The binder covers a patch of helix and loop on a GntR family transcriptional regulator from Actinomycetes, a surface where nonpolar side chains lie alongside charged ones. It is a 90-residue minibinder that meets this patch through its second helix, with further contacts from its strands, loops and third helix.

Target sequence: MSGRAHRVADLVRKGILDGTHPVGSRLSEPEVCAALDVSRNTLREAFRALAEERLVVHELNRGVFVRIPTAQDVHELYDARRLVECAAVRDHGRRTDGLADVAAALERAQRRADAGDWVGVGAADVDFHRALTALGSSRIEALMQGIWNELRLVFHGVGRPEEFHGPYLRRNHAILDTLRERGGVAAARRLRSYLDEAERQVLRAHRAAPPAPGA

Starting binder: MRRLFRRLYRFSFRRRKAQNRYEVIRPDGQRMVLPVVPGPVTEDQILWTMYFLFPPDLSAEERRELKEAFFSMGHLTLEEFLRELRRRMR

Co-folded model of the target and the binder:
Amino acid sequence: MSGRAHRVADLVRKGILDGTHPVGSRLSEPEVCAALDVSRNTLREAFRALAEERLVVHELNRGVFVRIPTAQDVHELYDARRLVECAAVRDHGRRTDGLADVAAALERAQRRADAGDWVGVGAADVDFHRALTALGSSRIEALMQGIWNELRLVFHGVGRPEEFHGPYLRRNHAILDTLRERGGVAAARRLRSYLDEAERQVLRAHRAAPPAPGA
Amino acid sequence: MRRLFRRLYRFSFRRRKAQNRYEVIRPDGQRMVLPVVPGPVTEDQILWTMYFLFPPDLSAEERRELKEAFFSMGHLTLEEFLRELRRRMR
Repeated sequence: MSGRAHRVADLVRKGILDGTHPVGSRLSEPEVCAALDVSRNTLREAFRALAEERLVVHELNRGVFVRIPTAQDVHELYDARRLVECAAVRDHGRRTDGLADVAAALERAQRRADAGDWVGVGAADVDFHRALTALGSSRIEALMQGIWNELRLVFHGVGRPEEFHGPYLRRNHAILDTLRERGGVAAARRLRSYLDEAERQVLRAHRAAPPAPGA
Repeated sequence: MRRLFRRLYRFSFRRRKAQNRYEVIRPDGQRMVLPVVPGPVTEDQILWTMYFLFPPDLSAEERRELKEAFFSMGHLTLEEFLRELRRRMR
């Protein structure tokens, strides 16, 4: 991918992941080209990369849309999280390396909650779970990048971010405390229960959402 | 310049306090969501607002003039920026 197409993909990805472009919304090629001052070929290259990352879909004769995760996508996303995050936490055991990074991510999430920025708490929650996964290794965390992107997309679809994220922020504190005090096996059990409940709540929100345009 | 602003798509906006965001809505039902940030509206938010409001048939000169006008408002907060855009479009 060209350097210009890479920069365009980064800008559009940021707009999708921060919620500027809601799930299911259309991304007009002429209007994006005009706003970003780029050629259609450059934009198509960027959109292809974003589709490979499962952030957009091409709909025949209708254009490009921000993807709406399906119920099956959510289930598979949470399957990956259960397998990888729990194993990383469990196998970390009683080691202390990486815990400062986990604590820092949690502190940032708490600051955003204190400021009333509950969409930002959603982003910080992903960072906390990335930090937990990195306890396994940086390579394992990197393998999950597409999962983190899709999770951000899923979180923008829940209609009430404070109601959704608030209880999980408290449970993230409990996971870190358990990891410090009782070790990885106990923390992984808490995380497994956490992920099972989170999936059910996301799927409930998914069923209640109105159908997106062009789906 | 005021005539140029009337070339833009009309829009309304409202604060979604529970989400700390502004929802920006065109009459055709399309919408964009801008998070409230500390300080002035960001350059990315100005760019996405241009994307949302600029019709595709603007000339290169019209686009350049409107772009300059949009970025000249970069000292405003997001709310002030959206209100000023609507004022100039009247």

All structures and binding effects here are computed, not measured. Each step edits the working design, meaning the best binder so far.

## Step 1: Phe54Tyr

Phe54Tyr is computed to be unfavorable. Phe54 sits in a binder loop and only grazes the target's Glu31. Tyrosine adds just a hydroxyl, yet the variant cannot be placed reliably on the target. So light a contact doesn't explain the loss, and Phe54 stays.

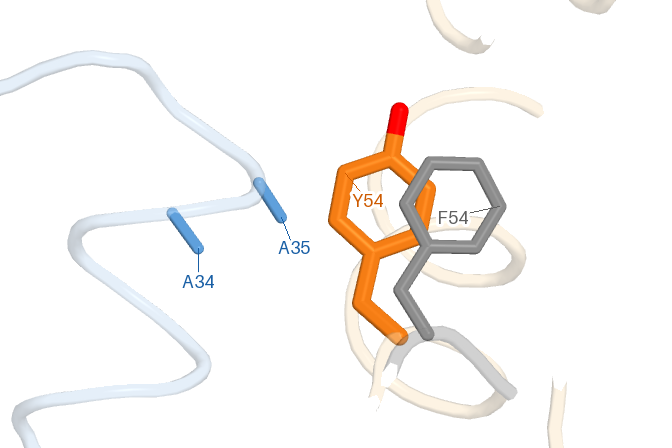
Phe54Tyr beside target Ala34 and Ala35, with the old side chain in gray, the new one in orange and target residues in blue. In every panel, a dashed line is a polar contact in that particular model; only those that persist from model to model count as bonds in the text.

## Step 2: Trp48Leu

With Trp48Leu, predicted binding is much weaker. Trp48, on the binder's second helix, rests against target Leu11, Val12, Thr20 and His21, bridging a helix and the neighboring loop. The leucine variant has no dependable binding mode. Leucine is hydrophobic too, but it is probably too small to cover the same surface as the indole ring.

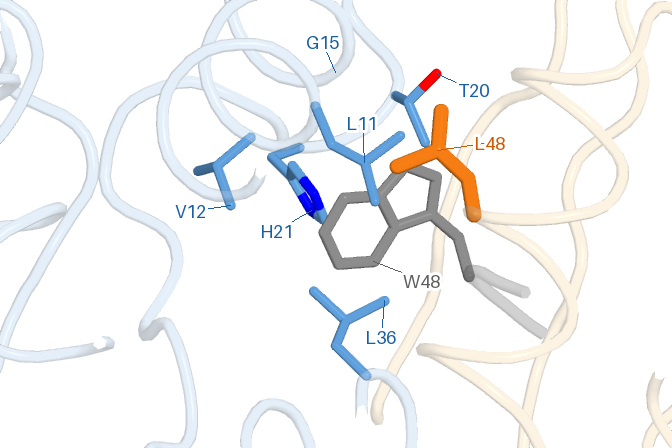
Trp48Leu among target Leu11, Val12, Gly15, Thr20 and His21.

## Step 3: Tyr51Glu and Pro56Ile

Together, Tyr51Glu and Pro56Ile are predicted to destabilize the complex severely. Tyr51, also on the binder's second helix, contacts target His21, Glu31 and Val32 and hydrogen-bonds to the target backbone at Arg26 and Ser28. Binder Pro56, in a loop, only brushes that same Glu31.

No convincing complex emerges for the pair. Trading an aromatic ring for a negative charge beside a target glutamate is a plausible cause, but the effects of the two edits can't be separated.

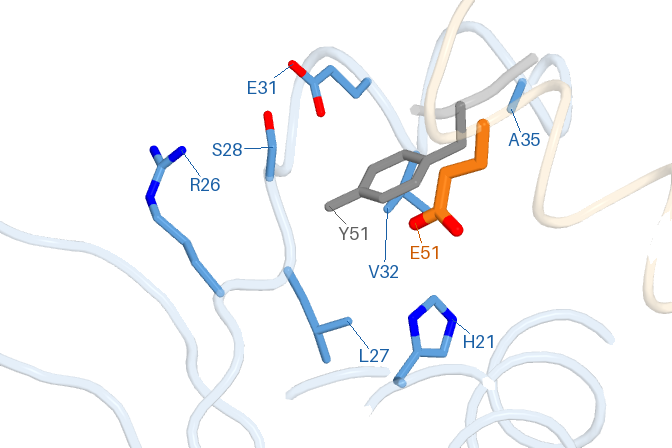
Tyr51Glu with target His21, Arg26, Ser28, Glu31 and Val32.

## Step 4: Trp48Arg

Trp48Arg is expected to reduce affinity sharply. The tryptophan's packing against target Leu11, Val12, Thr20 and His21 gives way to an uncertain placement of the binder. Arginine is long, but its flexible chain and charged tip probably substitute poorly for a broad ring on this largely nonpolar spot. The starting binder remains the working design.

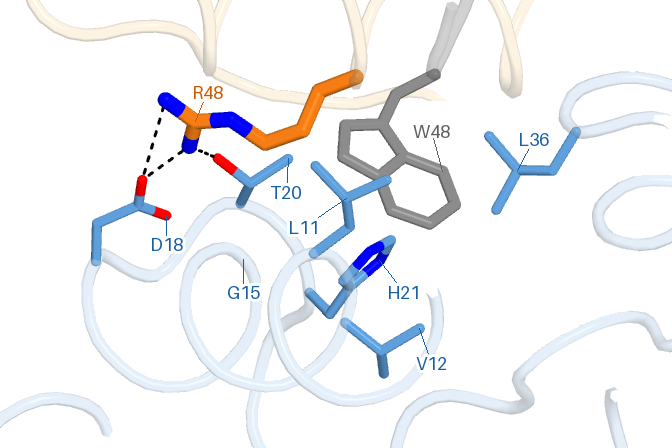
Trp48Arg with target Leu11, Val12, Asp18, Thr20 and His21.

## Step 5: Lys17Pro and Arg21Ser

The combination of Lys17Pro and Arg21Ser is computed to be favorable. Binder position 17 lies in a loop and makes no lasting target contact as either residue. Arg21, on the binder's second strand, leans on target Val119, a contact that serine gives up.

The contacts therefore don't explain the gain. Proline may stiffen the loop, or the binder may do better without a long charged side chain here, but neither edit is tested alone. Both enter the working design.

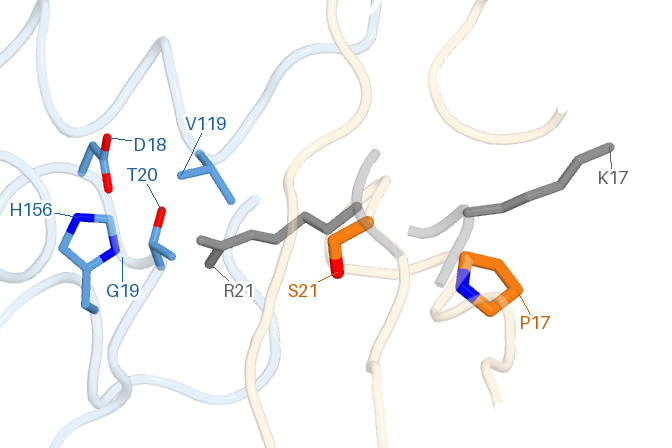
Arg21Ser and Lys17Pro, shown with target Asp18, Gly19, Thr20, Val119 and His156.

## Step 6: Gln19Trp and Arg26Gln

Predicted binding is far weaker with Gln19Trp and Arg26Gln. The binder's loop residue Gln19 hydrogen-bonds to the backbone of target Gly159 and touches target Pro161, while binder Arg26, on the second strand, forms a salt bridge with target Glu31.

The variant has no well-defined position on the target. Neutral glutamine cannot keep the salt bridge, and tryptophan may crowd the loop, so either edit could be responsible. Neither is kept.

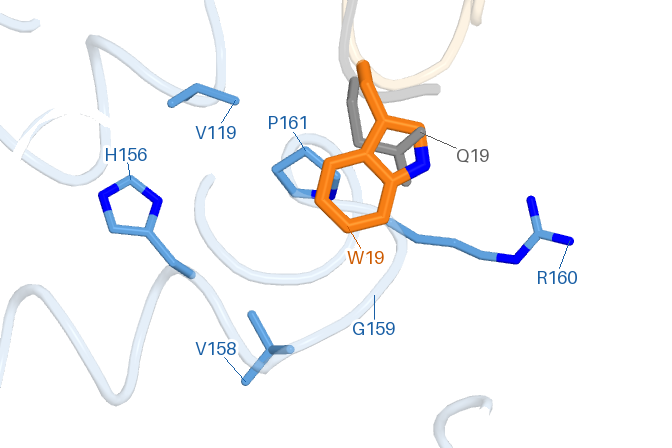
Gln19Trp near target Val119, His156, Gly159 and Pro161.

## Step 7: Tyr51Asn

Tyr51Asn is computed to be strongly unfavorable. In the working design, the tyrosine lies against target His21, Glu31 and Val32 and hydrogen-bonds to the backbone of target Ser28. With asparagine, the binding mode is unresolved. A short polar side chain can offer hydrogen bonds, but it likely lacks the reach and nonpolar surface this site needs.

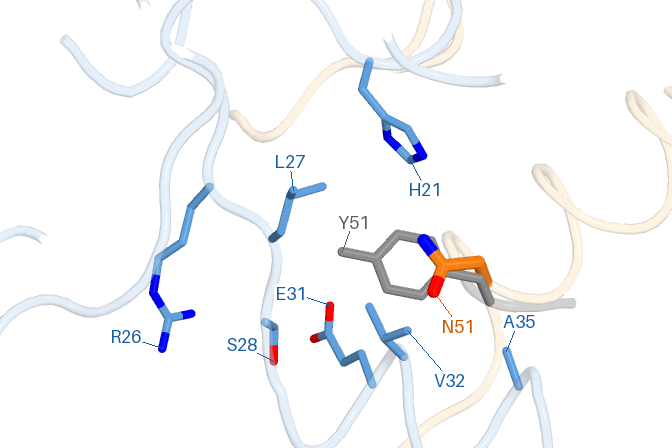
Tyr51Asn with target His21, Ser28, Glu31 and Val32.

## Step 8: Tyr9His

Tyr9His leaves predicted binding about the same. From a binder loop, Tyr9 hydrogen-bonds to target Glu31, and histidine does likewise. Both side chains can donate to a carboxylate, which fits the neutral result. The working design keeps tyrosine.

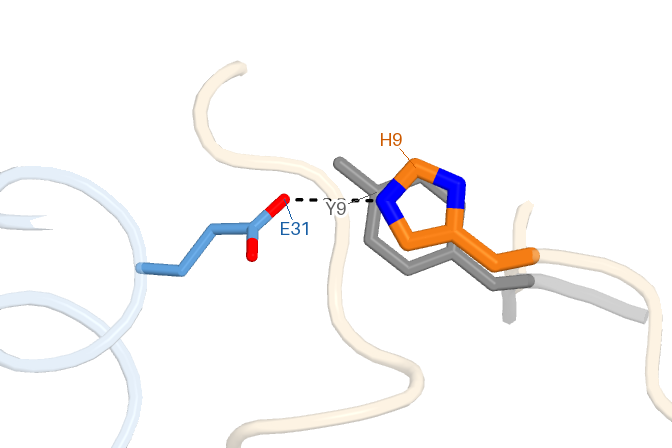
Tyr9His beside target Glu31.

## Step 9: Ala18Lys

Ala18Lys is predicted to destabilize the complex greatly. Binder Ala18 is a loop residue in glancing contact with target Pro161, and the lysine variant yields no trustworthy bound structure. That contact says little about so large an effect. A long charged side chain might disturb the loop, but this is a guess. Alanine stays.

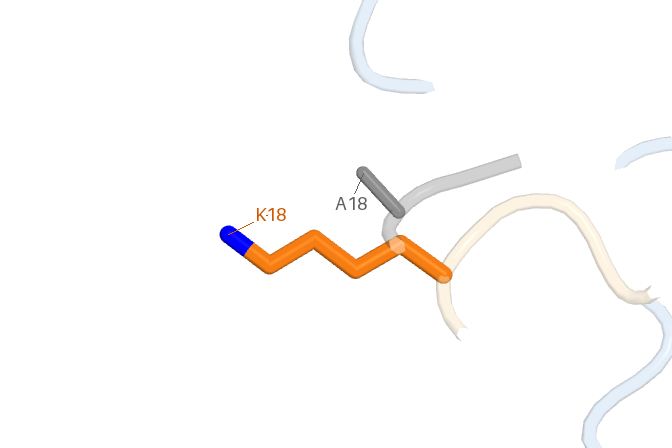
Ala18Lys, with no target residue close enough to be drawn.

## Step 10: Tyr51His

A large drop in affinity is expected from Tyr51His. Where tyrosine engages target His21, Glu31, Val32 and the Ser28 backbone, histidine leaves the binder without a reliable fit. An aromatic ring alone is apparently not enough, perhaps because imidazole is smaller and more polar. The edit is dropped.

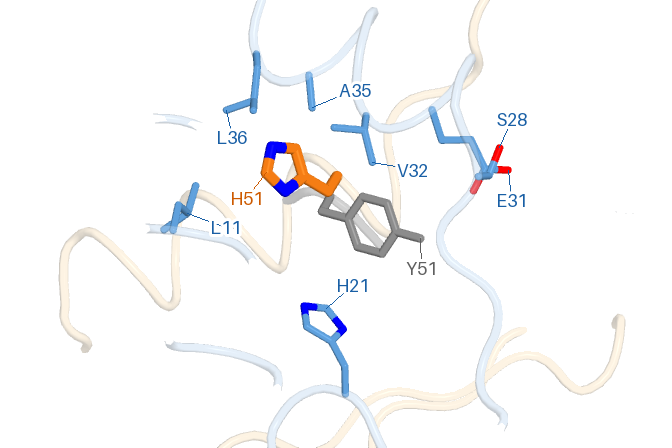
Tyr51His among target His21, Ser28, Glu31, Val32 and Leu36.

## Step 11: Tyr51Trp

Tyr51Trp gives weaker predicted binding, though the loss is smaller than with histidine or asparagine. Tryptophan keeps the contacts with target His21, Glu31 and Val32 and adds Val12 and Leu27, but loses the hydrogen bond to the target's Ser28 backbone. Elsewhere, binder Arg31 gains contact with target Pro22, and binder Arg63 forms a salt bridge with target Asp37.

Extra contacts need not make a better design. The nonpolar surface may suit the site while the bulky, rigid ring fits awkwardly. The working design is unchanged.

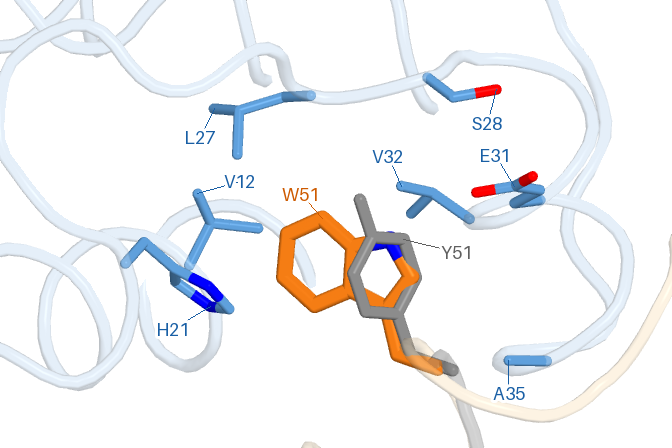
Tyr51Trp with target Val12, His21, Leu27, Glu31 and Val32.

## Step 12: Val33Phe

Val33Phe is expected to enhance affinity. On the binder's third strand, Val33 makes a backbone-to-backbone hydrogen bond with target Thr20. Phenylalanine preserves it, adds further hydrogen bonding from its backbone to Thr20, and settles against target Pro22. Aromatic rings often pack well against proline, which may account for the gain.

Elsewhere, binder Asp44 picks up target Leu11, while binder Tyr9 loses its hydrogen bond to target Glu31 and binder Gln19 loses touch with target Pro161. Phe33 is carried forward.

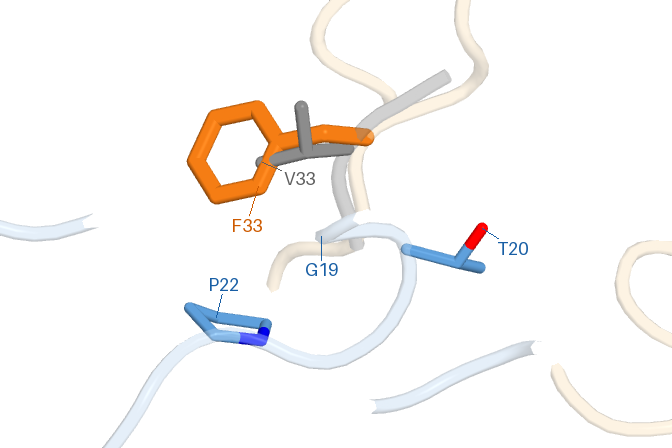
Val33Phe beside target Gly19, Thr20 and Pro22.

## Step 13: Gln19Gly and Trp48Leu

Gln19Gly with Trp48Leu is computed to be unfavorable. Binder Gln19 contacts target Val119 and hydrogen-bonds to the target's Gly159 backbone, whereas glycine only skims target Asp117 and Val119. Leucine at 48 retains target Leu11 and Thr20 and adds Gly15, but loses Val12 and His21. Binder Tyr51 also lets go of target Ser28 and Glu31, although binder Tyr9 gains contacts with that glutamate and binder Asp44 packs against target Lys14.

Step 2 makes the leucine a likely contributor, but the loss is milder here, in a different background, and the glycine's share is unknown. Both edits are dropped.

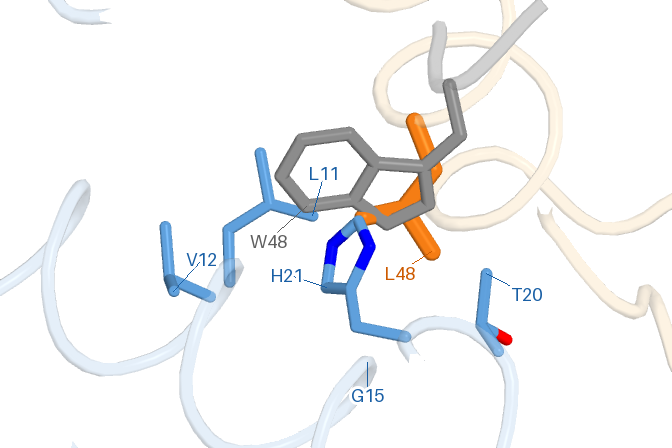
Trp48Leu with target Leu11, Val12, Gly15, Thr20 and His21.

## Step 14: Tyr51Met

Tyr51Met is predicted to stabilize the complex greatly. Methionine gives up tyrosine's contacts with target His21 and Glu31 and its hydrogen bond to the Ser28 backbone. It keeps target Val32 and reaches Ala35 and Leu36, all nonpolar helix residues. Binder Leu47 gains contact with target Leu11 and binder Tyr9 re-engages target Glu31, while binder Trp48 loses target Val12.

A reasonable reading is that this site rewards a well-fitting hydrophobic side chain more than a hydrogen bond. Flexible methionine can adapt to the helix surface, whereas tryptophan is rigid and the polar replacements offer too little nonpolar area. Met51 joins the working design.

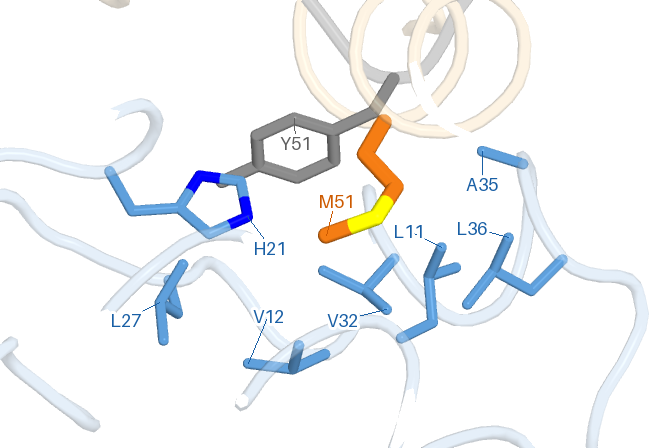
Tyr51Met among target His21, Val32, Ala35 and Leu36.

## Step 15: Tyr9Thr

Tyr9Thr is computed to be roughly neutral. Binder Tyr9 both touches and hydrogen-bonds to target Glu31, while the shorter threonine makes no persistent target contact. Losing the interaction costs little, which suggests it is peripheral. With no clear gain, tyrosine stays.

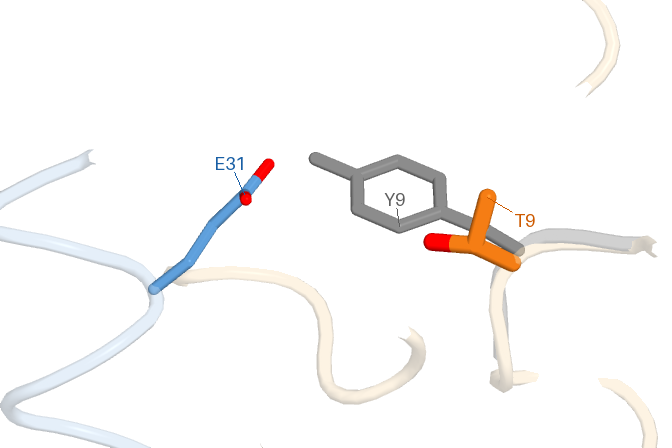
Tyr9Thr with target Glu31.

## Step 16: Arg26Phe and Leu47Val

Arg26Phe and Leu47Val together are expected to reduce affinity substantially. Binder Arg26 loses its salt bridge with target Glu31, and phenylalanine finds no stable contact in its place. On the second helix, Leu47 spans target Leu11 and Leu36, but the shorter valine reaches only Leu11.

Binder Gln30 gains contacts with the target's Arg26, and binder Phe52 with target His21, while binder Gln19 and Met50 lose target Val119 and Ala35, respectively. The missing charge pair and the thinner packing could both matter, and neither edit is kept.

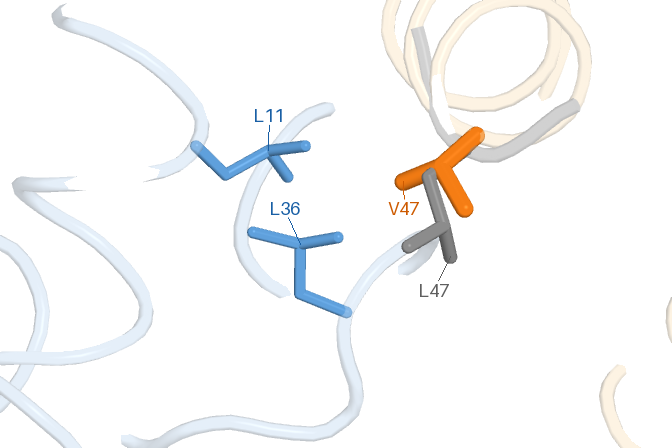
Leu47Val with target Leu11 and Leu36.

## The resulting design

The best design overall comes from step 14 and carries Lys17Pro, Arg21Ser, Val33Phe and Tyr51Met. Its predicted binding is much stronger than that of the starting binder, and its interface is modelled with confidence.

Final binder: MRRLFRRLYRFSFRRRPAQNSYEVIRPDGQRMFLPVVPGPVTEDQILWTMMFLFPPDLSAEERRELKEAFFSMGHLTLEEFLRELRRRMR

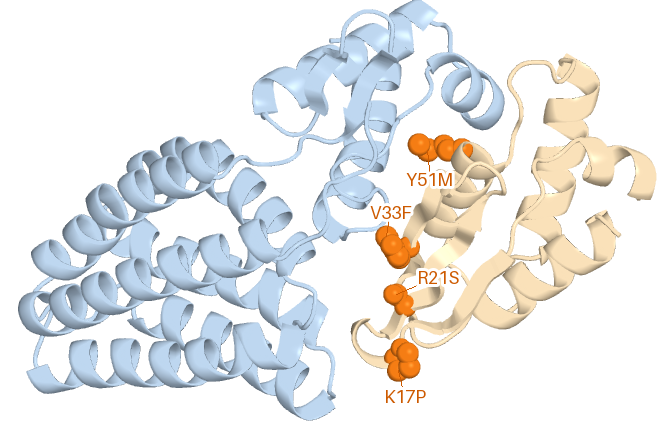
The whole final complex, with the target in pale blue, the binder in pale orange and side chains that differ from the start as orange spheres.

## What this target wants from a binder

The predictions favor a hydrophobic face on the binder's second helix: a broad tryptophan at 48 over target Leu11, Lys14, Gly15, Thr20 and His21, and a flexible methionine at 51 against target Val32, Ala35 and Leu36. They also favor phenylalanine at 33, where the binder strand hydrogen-bonds to target Thr20 and meets Pro22.

Around that core, the favored design has binder Leu47 spanning target Leu11 and Leu36, and salt bridges from binder Arg26, Asp44 and Arg63 to target Glu31, Lys14 and Asp37, respectively, though none of these is tested alone. Binder Pro17 and Ser21 are favored as a pair, and position 9 tolerates histidine or threonine.

The predictions argue against leucine or arginine at binder position 48, small polar residues or tryptophan at 51, lysine at 18 and tyrosine at 54. Both variants that replace binder Arg26 also have much weaker predicted binding, so keeping its positive charge is the cautious choice.